# Side-chain swaps in an antibody Fv against a competence regulator

The target was the regulator of competence-specific genes from Comamonadaceae, possibly a single domain of it.

Target sequence: MTPPPASLPGLDPLARHMLARAGIHSLQELRALGSVEAYVRAQAANVHVGLPLLWSLEAVLTGQPWRQVEREHRARLLRALACTPRQACARTSKTIAARA

Starting Fv, numbered sequentially along each chain: VH: DVQLQESGPSLVKPSQTLSLTCSVTGDLIRFTNSSWIRKFPGNRLEYMGFVTLRGEAFYNPSLKSRISITRDTSKNQYYLDLNSVTTEDTATYYCANSIFEYWGQGTLVTVSA VL: DIVLTQSPATLSVTPGNSVSLSCRASQSDIRFLHWYQQKSHESPRLLIKYVSQRVSGIPSRFSGSGSGTDFTLSINSVETEDFGMYFCQQSETRTVTFGGGTKLEIK

This is the structural model for those sequences.
Amino acid sequence: MTPPPASLPGLDPLARHMLARAGIHSLQELRALGSVEAYVRAQAANVHVGLPLLWSLEAVLTGQPWRQVEREHRARLLRALACTPRQACARTSKTIAARA
Amino acid sequence: DVQLQESGPSLVKPSQTLSLTCSVTGDLIRFTNSSWIRKFPGNRLEYMGFVTLRGEAFYNPSLKSRISITRDTSKNQYYLDLNSVTTEDTATYYCANSIFEYWGQGTLVTVSA
Amino acid sequence: DIVLTQSPATLSVTPGNSVSLSCRASQSDIRFLHWYQQKSHESPRLLIKYVSQRVSGIPSRFSGSGSGTDFTLSINSVETEDFGMYFCQQSETRTVTFGGGTKLEIK
């Protein structure tokens, strides 16, 4: 198999594989979804996907190092994960973040 | 730091529903996949299914008419219900996190009359 | 379903010698291929994830390799604590499957 094109620069080949299994093949697609929704889709497609992928996705989209994302944006991203598109994210996320 | 612990009955009669709980400490199930696996006598492992961080469940097709995996994020617990059990469902049942790095200790469930 | 065939079923080895355990997949291009150790009365222990990535805390004598359909777990200089069952497992799709296992036993 030929390696996929580097259409997702900033992600290692395993992370690109995780996204490909979820139907995400380009930076344009990733940008349209955002890190949180892309992570949710990857988790639903691949049992072996954890939070380091989320940090890497946000890092690529914002241009920050992923360790900075984990350190500085963890609470915001986890709050966003707790929401669905049709729920009152602010109240639900606040409660979940407090428990975390 | 992460610990998973299975709990539930060790003996279930044929045709009943097997119900197990996985209690998780040291991590929040709201943010990862939550899985059930079982090991039959003779060392055969079978993946049963998982529930996603959004509460959607996906099952091994061989079980999909009988299995339900659910969760309660406020208790940090997730659950297995397996309906209409037979002696062939006798196994050690494990819960595991999304990357299978942490497993519970396992609970032997025997199905017998 | 992706079938994983492990061989041999039993492997006898004198401590200090090296061994290789085989896992063959029914489908090519598997990247989500993982290896577990399970000793009697214990839960499975993840050793190697994604073909070749050793999990933190796993001794360096364990290594994984492979591509296509053929994957190998290697144990250099087997120690007495290494005896037990070894399973490969794939998670390329939501239908996760395990191999039948290889029993590593003292010769």
């Amino acid at each position: 198999m030929t390696p996929p094109p580097a259409s997702l620069p900033g992600l290692d080949p395993l992370a690109r594989h995780m996204l490909a299994r979820a139907g995400i093949h380009s930076l344009q697609e990733l940008r349209a979804l955002g890190s949180v929704e892309a992570y949710v889709r990857a988790q639903a497609a691949n049992v072996h996907v954890g939070l380091p992928l989320l940090w890497s996705l946000e890092a690529v989209l914002t241009g920050q190092p992923w360790r900075q994302v984990e350190r500085e944006h963890r609470a915001r991203l986890l709050r966003a994960l707790a929401c669905t598109p049709r729920q009152a994210c602010a109240r639900t996320s606040k409660t979940i973040a407090a428990r975390a | 730091d992460v610990q998973l612990q299975e709990s539930g009955p060790s003996l279930v009669k044929p045709s009943q529903t097997l119900s197990l709980t996985c209690s998780v400490t040291g991590d929040l199930i709201r943010f990862t996949n939550s899985s059930w696996i079982r090991k039959f006598p003779g060392n055969r492992l079978e993946y049963m299914g998982f529930v996603t961080l959004r509460g959607e469940a996906f099952y091994n097709p061989s079980l999909k008419s009988r299995i339900s995996i659910t969760r309660d994020t406020s208790k940090n617990q997730y659950y297995l219900d397996l309906n209409s059990v037979t002696t062939e469902d006798t196994a050690t049942y494990y819960c595991a996190n999304s990357i299978f790095e942490y497993w519970g200790q396992g609970t032997l469930v025997t199905v017998s009359a | 379903d992706i079938v994983l065939t492990q061989s041999p079923a039993t492997l006898s080895v004198t401590p200090g010698n090296s061994v290789s355990l085989s896992c063959r997949a029914s489908q090519s291009d598997i990247r989500f291929l993982h290896w577990y150790q399970q000793k009697s009365h214990e839960s499975p222990r993840l050793l190697i994830k994604y073909v070749s990535q050793r999990v933190s805390g796993i001794p360096s004598r364990f290594s994984g390799s492979g591509s296509g359909t053929d994957f190998t777990l290697s144990i250099n200089s087997v120690e007495t604590e290494d005896f037990g069952m070894y399973f490969c497992q794939q998670s390329e799709t939501r239908t996760v499957t395990f191999g039948g296992g290889t029993k590593l036993e003292i010769k």

Every structure and binding outcome here came from computation, not measurement.

## VH Arg30 to Ser and VH Leu53 to Val

The sequence containing VH Arg30 to Ser and VH Leu53 to Val was predicted to bind more tightly. Ser30 gave up arginine's contacts with target Ala82. Val53 lost packing against target Tyr39 and Leu81 but stayed against Gln43, now hydrogen-bonding to it through the main chain. VH Phe31 also reached target Leu51. Smaller side chains may have let the loops settle better, though neither swap was isolated. This candidate became the working design.

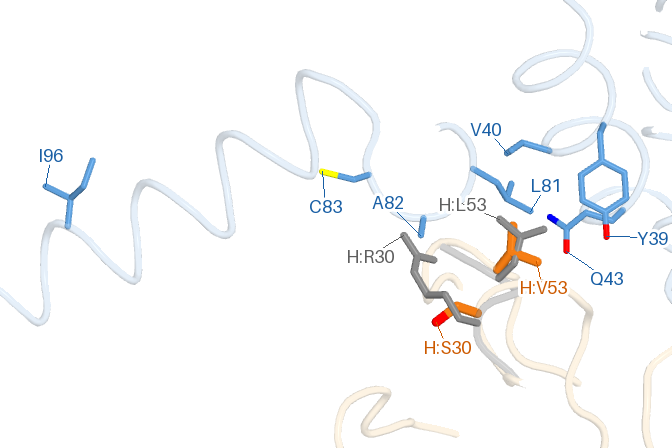
VH Leu53 to Val and Arg30 to Ser near target Tyr39, Gln43, Leu81 and Ala82, with old side chains gray, new ones orange and target residues blue. The close-ups each come from a single predicted structure, whose polar contacts are dashed; the text follows the consensus of the predictions, so the two can differ.

## VL Arg31 to His

Once VL Arg31 to His was in the sequence, predicted affinity was about the same. Both residues rested against target His17, suggesting that this CDR-L1 contact did not require arginine. The swap was not kept.

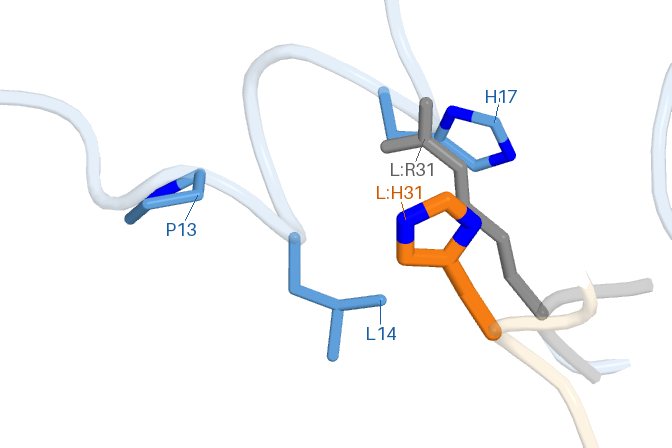
VL Arg31 to His beside target Pro13, Leu14 and His17.

## VH Phe31 to Trp and VH Ser98 to Asn

In the variant with VH Phe31 to Trp and VH Ser98 to Asn, modelled binding was about as strong as in the working design. Trp31 preserved the main-chain hydrogen bond to target Tyr39 and covered Leu51 and Leu78, but lost Leu81. In CDR-H3, Asn98 hydrogen-bonded to the target backbone at Val47 and Val49. The exchange brought no net benefit, and both swaps were dropped.

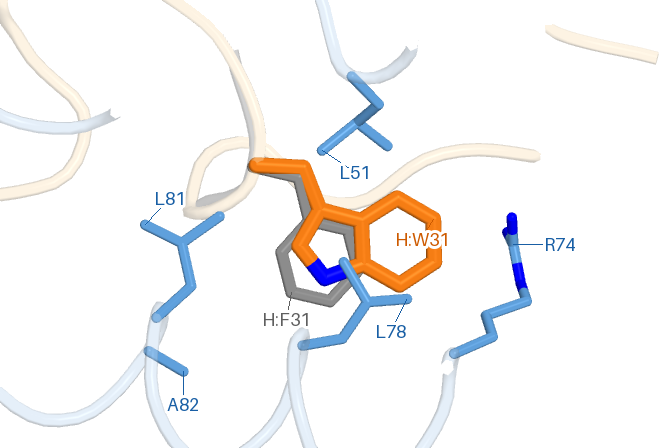
VH Phe31 to Trp among target Leu51, Leu78 and Leu81.

## VH Phe50 to Ile

Predicted affinity after VH Phe50 to Ile was sharply reduced. Isoleucine still touched target Val47, but contacts vanished elsewhere: VH Phe31 with target Leu51, VH Asn33 with the target Val47 backbone, and VH Thr52 with target Ala44. The broad, flat ring in CDR-H2 may have supported its neighbours in a way that a smaller, branched side chain could not. Phenylalanine stayed.

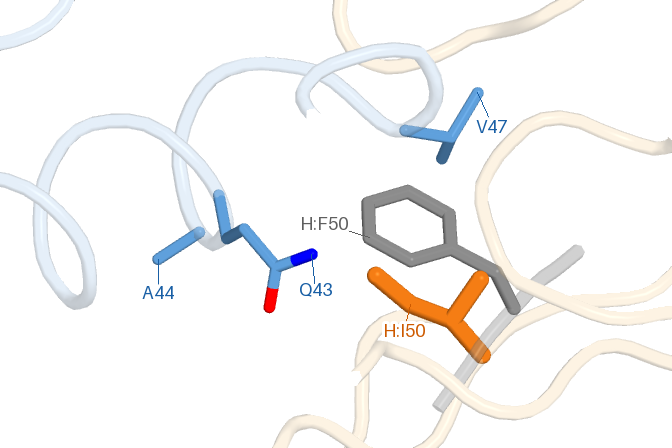
VH Phe50 to Ile near target Gln43, Ala44 and Val47.

## VH Ser98 to Asn

The computation for VH Ser98 to Asn alone gave essentially unaltered binding. Serine had only grazed the target loop from Val47 to Gly50, and asparagine found no lasting contact. Its earlier hydrogen bonds, formed alongside VH Trp31, thus appeared to depend on context. The swap was set aside.

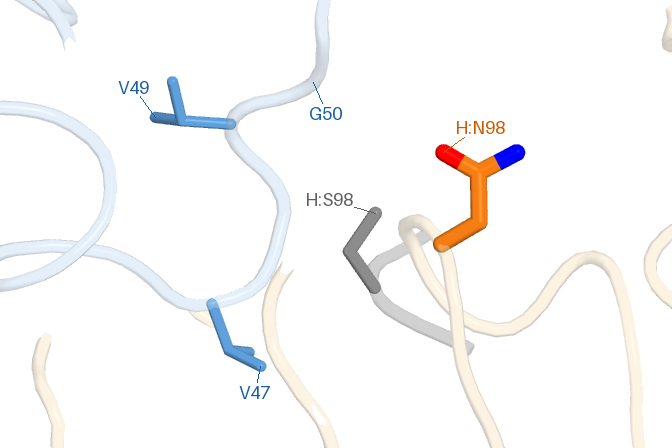
VH Ser98 to Asn beside target Val47, Val49 and Gly50.

## VL Arg31 to Lys

The sequence containing VL Arg31 to Lys bound with much the same predicted tightness. Lysine, also long and positively charged, took over arginine's packing against target His17. The working design retained arginine.

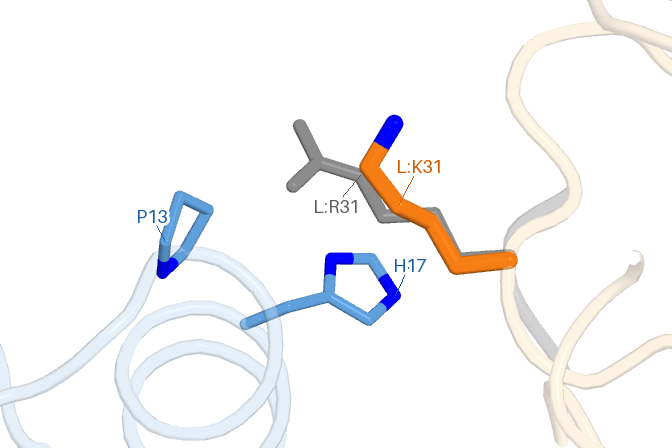
VL Arg31 to Lys near target Pro13 and His17.

## VL Thr93 to Gly

Once VL Thr93 to Gly was in place, predicted affinity was higher. Threonine in CDR-L3 had merely brushed target Arg21 and Ala45, whereas glycine formed a backbone-to-backbone hydrogen bond with target Val47. VH Asn33 and Ser98 gained bonds to the target backbone at Asn46 and Val49, respectively, although some aromatic packing was lost. Glycine's small size and conformational freedom probably allowed a closer fit to this target loop. The swap joined the working design.

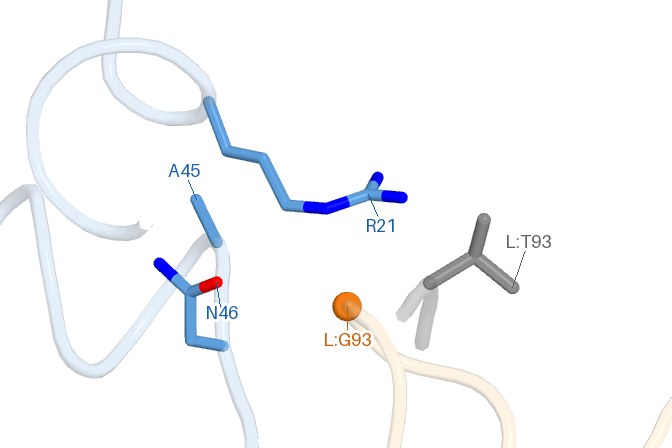
VL Thr93 to Gly near target Arg21, Ala45 and Asn46.

## VH Val53 to Ala and VH Ile99 to Leu

In the variant with VH Val53 to Ala and VH Ile99 to Leu, computed binding roughly matched the working design. Ala53 lost valine's hydrogen bond and most of its contact with target Gln43, while Leu99 spread beyond target His48 onto Val49 and Gly50. Loss and gain may have cancelled, or both may have mattered little. Neither swap was kept.

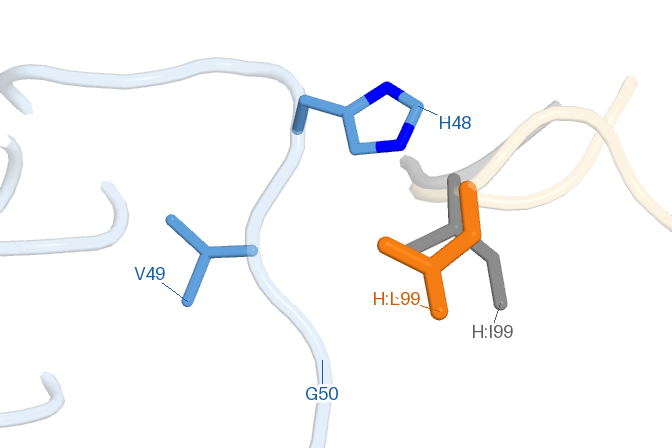
VH Ile99 to Leu alongside target His48, Val49 and Gly50.

## VL Arg31 to Lys with VL Gly93 present

Predicted affinity after VL Arg31 to Lys was essentially unchanged in this newer background too. Arginine now lay against both target Leu14 and His17, and lysine held only Leu14, so the His17 contact seemed dispensable. Arginine remained.

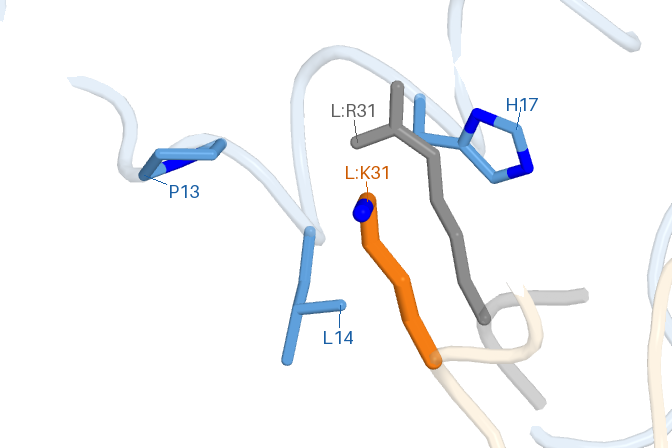
VL Arg31 to Lys beside target Pro13, Leu14 and His17.

## VH Ser34 to Trp and VL Val51 to Ile

The computation for VH Ser34 to Trp with VL Val51 to Ile gave tighter binding. Neither position, in CDR-H1 and CDR-L2 respectively, held a stable contact with the target before or after, and some packing against target Arg21 and Val47 disappeared elsewhere. The contacts therefore did not explain the gain. Larger hydrophobic residues might have braced the loops from within the Fv. Both swaps were carried forward.

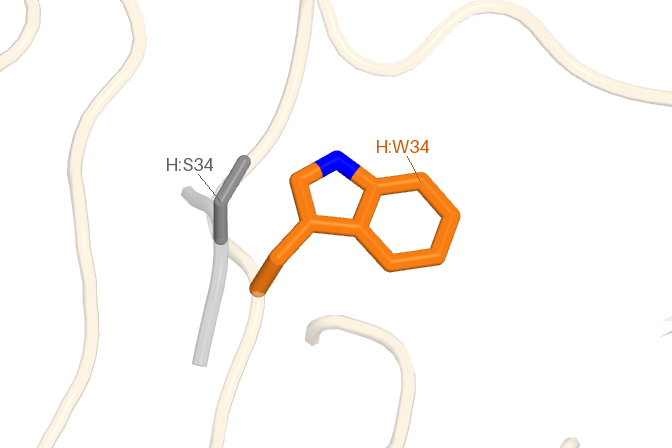
VH Ser34 to Trp, with no target residue near enough to be drawn.

## VH Asn33 to Lys and VL Phe32 to Leu

The sequence containing VH Asn33 to Lys and VL Phe32 to Leu was predicted to bind far more loosely. Lys33 still hydrogen-bonded to the target backbone at Gln43, Asn46 and Val47, but VH Phe31 lost its bond to target Tyr39. Leu32 kept target Leu14 and Met18 while losing His17 and His48. A long, charged residue in a close polar site, the missing aromatic ring, or both could have been responsible. The candidate was discarded.

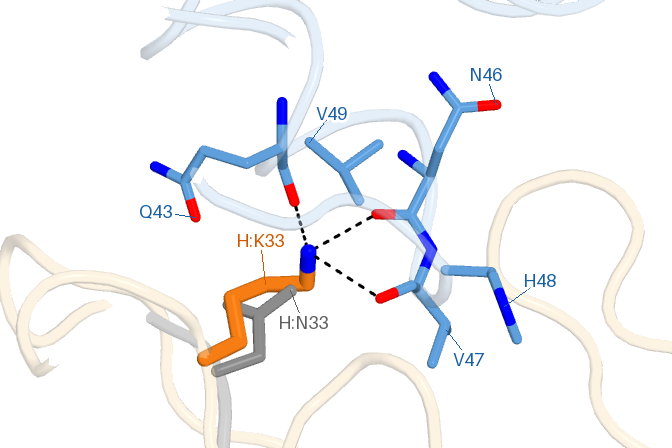
VH Asn33 to Lys among target Gln43, Asn46 and Val47.

## VH Thr52 to Ala and VH Ser98 to Phe

Once VH Thr52 to Ala and VH Ser98 to Phe were in the sequence, expected affinity hardly moved. Ala52 largely withdrew from target Ala44. Phe98 traded serine's hydrogen bond to target Val49 for a main-chain bond to His48 and packing from His48 to Gly50. VL Tyr50 and Ser91 meanwhile stopped packing against target His48, so the ring may simply have redistributed contact. Neither swap was adopted.

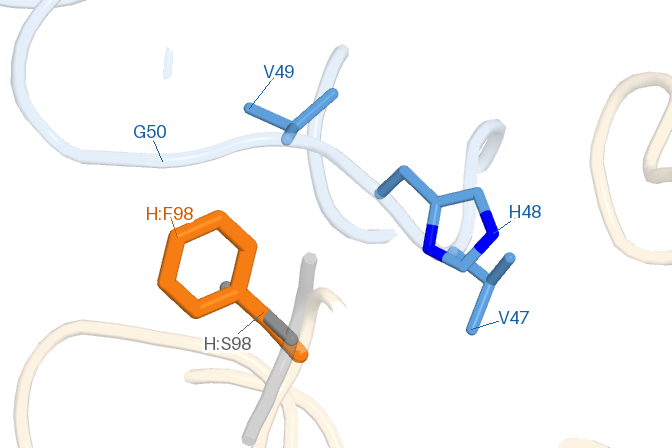
VH Ser98 to Phe along target Val47, His48, Val49 and Gly50.

## VH Thr52 to His and VL Phe32 to Ala

In the variant with VH Thr52 to His and VL Phe32 to Ala, modelled binding was weaker than in the working design. His52 added hydrogen bonds to the target backbone at Val40 and Ala44, but Ala32 abandoned the whole patch of target Leu14, His17, Met18 and His48. VL Ser91 also lost its bond to target His48. The uncovered patch was a plausible cause, though the bulkier His52 could have contributed. Both swaps were rejected.

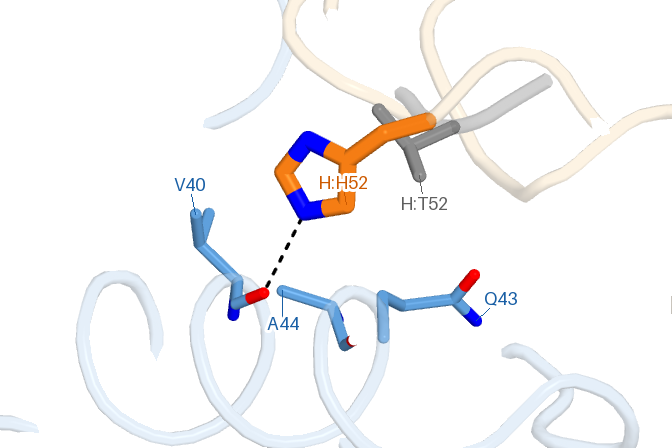
VH Thr52 to His near target Val40, Gln43 and Ala44.

## VH Arg54 to Tyr

Predicted affinity after VH Arg54 to Tyr was about unchanged. Tyrosine reproduced arginine's packing against target Val40 and its hydrogen bond to the Leu81 backbone, and also reached target Thr84. Reach and hydrogen bonding apparently sufficed here without a positive charge. The working design kept arginine.

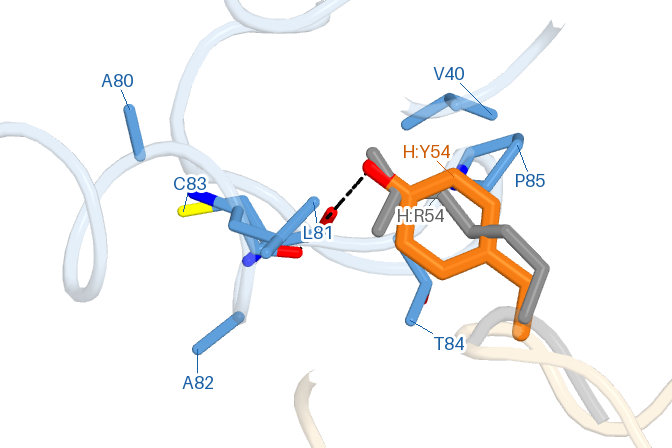
VH Arg54 to Tyr near target Val40, Leu81 and Thr84.

## VH Phe58 to Trp and VL Gly93 to Val

The computation for VH Phe58 to Trp with VL Gly93 to Val gave weaker binding. Trp58 lost contact with target Ala44. Val93 forfeited the backbone bond to target Val47 and only skimmed Arg21. Valine branches close to the main chain, like the original threonine, so the result fitted a preference for glycine, although tryptophan may have shared the cost. Neither swap was retained.

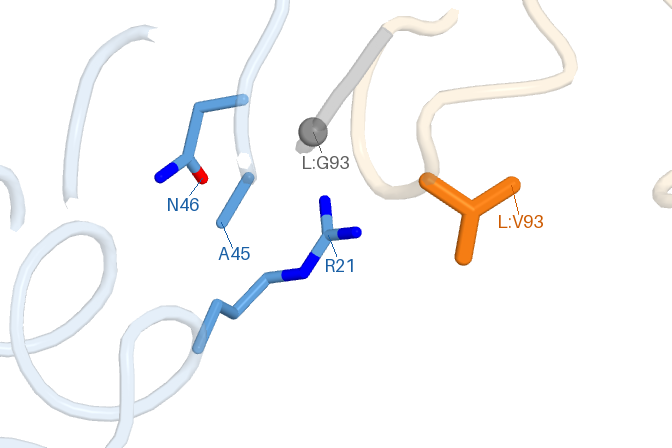
VL Gly93 to Val near target Arg21, Ala45 and Asn46.

## VH Ile99 to Gly and VL Glu92 to Gln

The sequence containing VH Ile99 to Gly and VL Glu92 to Gln bound with similar predicted tightness. Gly99 scarcely reached target His48. Neutral Gln92 rested against target His17 but lost glutamate's hydrogen bond to it and the salt bridge with target Arg21, which now lay near the like-charged VL Arg94. These seemingly useful contacts thus appeared to contribute little, perhaps because water could replace the polar ones. The pair was left out.

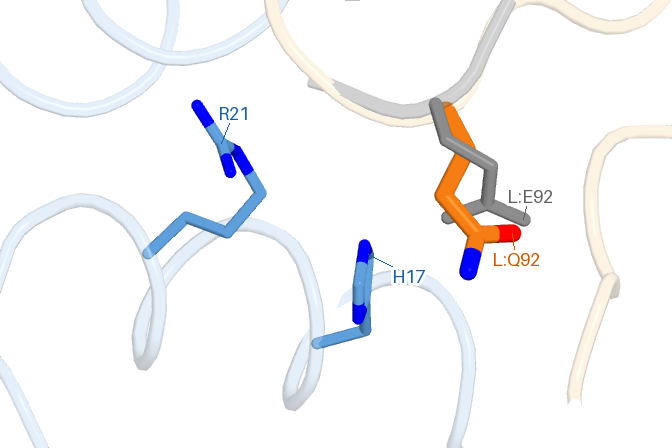
VL Glu92 to Gln beside target His17 and Arg21.

## VL Phe32 to Tyr

Once VL Phe32 to Tyr was in place, predicted affinity stayed about level. Tyrosine kept target Leu14 and Met18, lost His17 and His48, and added a hydrogen bond to the Leu14 backbone. Leucine had lost the same histidines, so that loss alone need not be costly; the retained ring or the new bond may have compensated here. Phenylalanine was kept.

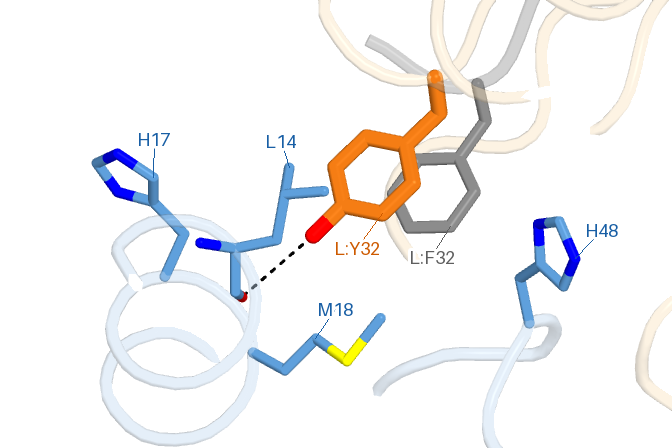
VL Phe32 to Tyr among target Leu14, His17, Met18 and His48.

## VL Arg94 to Leu

In the VL Arg94 to Leu variant, computed binding was weaker than in the working design. Leucine still lay against target Ala45 and added Asn46, but lost arginine's hydrogen bond to the Ala44 backbone. Carbonyls at the end of a helix often lack partners, which may explain why a donor suited this site better than extra hydrophobic contact. The swap was dropped.

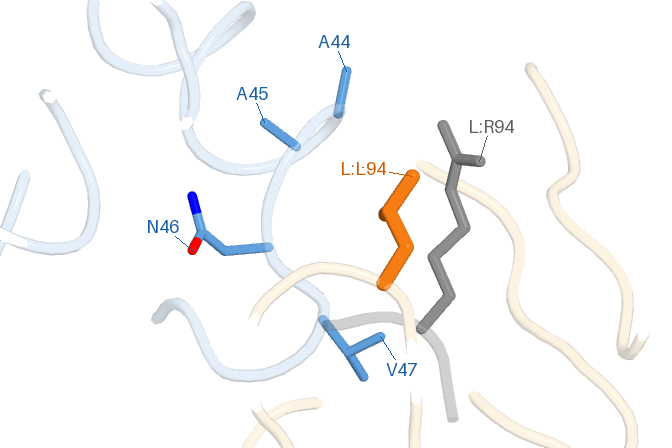
VL Arg94 to Leu near target Ala44, Ala45 and Asn46.

## The resulting design

The best design combined VH Arg30 to Ser, Ser34 to Trp and Leu53 to Val with VL Val51 to Ile and Thr93 to Gly. It was predicted to bind far better than the starting Fv, through a confidently modelled interface.

Final sequence: VH: DVQLQESGPSLVKPSQTLSLTCSVTGDLISFTNWSWIRKFPGNRLEYMGFVTVRGEAFYNPSLKSRISITRDTSKNQYYLDLNSVTTEDTATYYCANSIFEYWGQGTLVTVSA VL: DIVLTQSPATLSVTPGNSVSLSCRASQSDIRFLHWYQQKSHESPRLLIKYISQRVSGIPSRFSGSGSGTDFTLSINSVETEDFGMYFCQQSEGRTVTFGGGTKLEIK

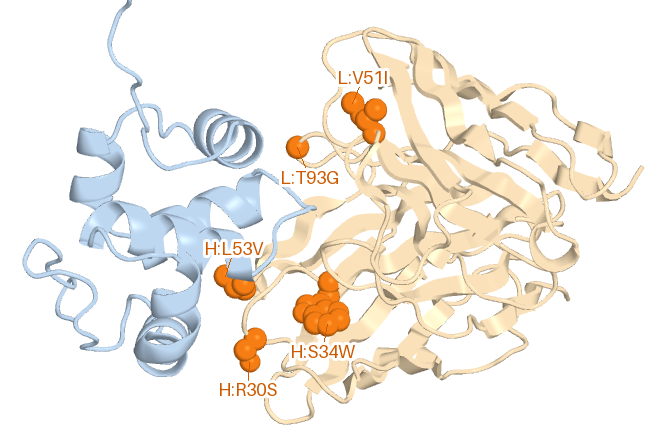
The whole final complex, with the target pale blue, the binder pale orange and side chains that differ from the start as orange spheres.

## What the predictions favored

The predictions favored a binder that hydrogen-bonded to the target backbone from Gln43 to Val49 and packed around Val47 and His48. Single swaps gave the clearest evidence: an aromatic ring at VH 50, glycine at VL 93 and a hydrogen-bond donor such as arginine at VL 94.

Paired swaps suggested, less firmly, a compact neutral amide at VH 33 and an aromatic residue at VL 32 over target Leu14 and Met18. Smaller residues at VH 30 and 53 were favored together, as were larger hydrophobic ones at VH 34 and VL 51, outside direct contact. VH 31 covered the target's leucine patch with either aromatic residue tried.

VL 31 and 92 and VH 54, 98 and 99 tolerated change without predicted gain. The changes to avoid were aliphatic replacements at VH 50 or VL 94 and, on paired evidence, lysine at VH 33, removal of the ring at VL 32 and a branched side chain at VL 93.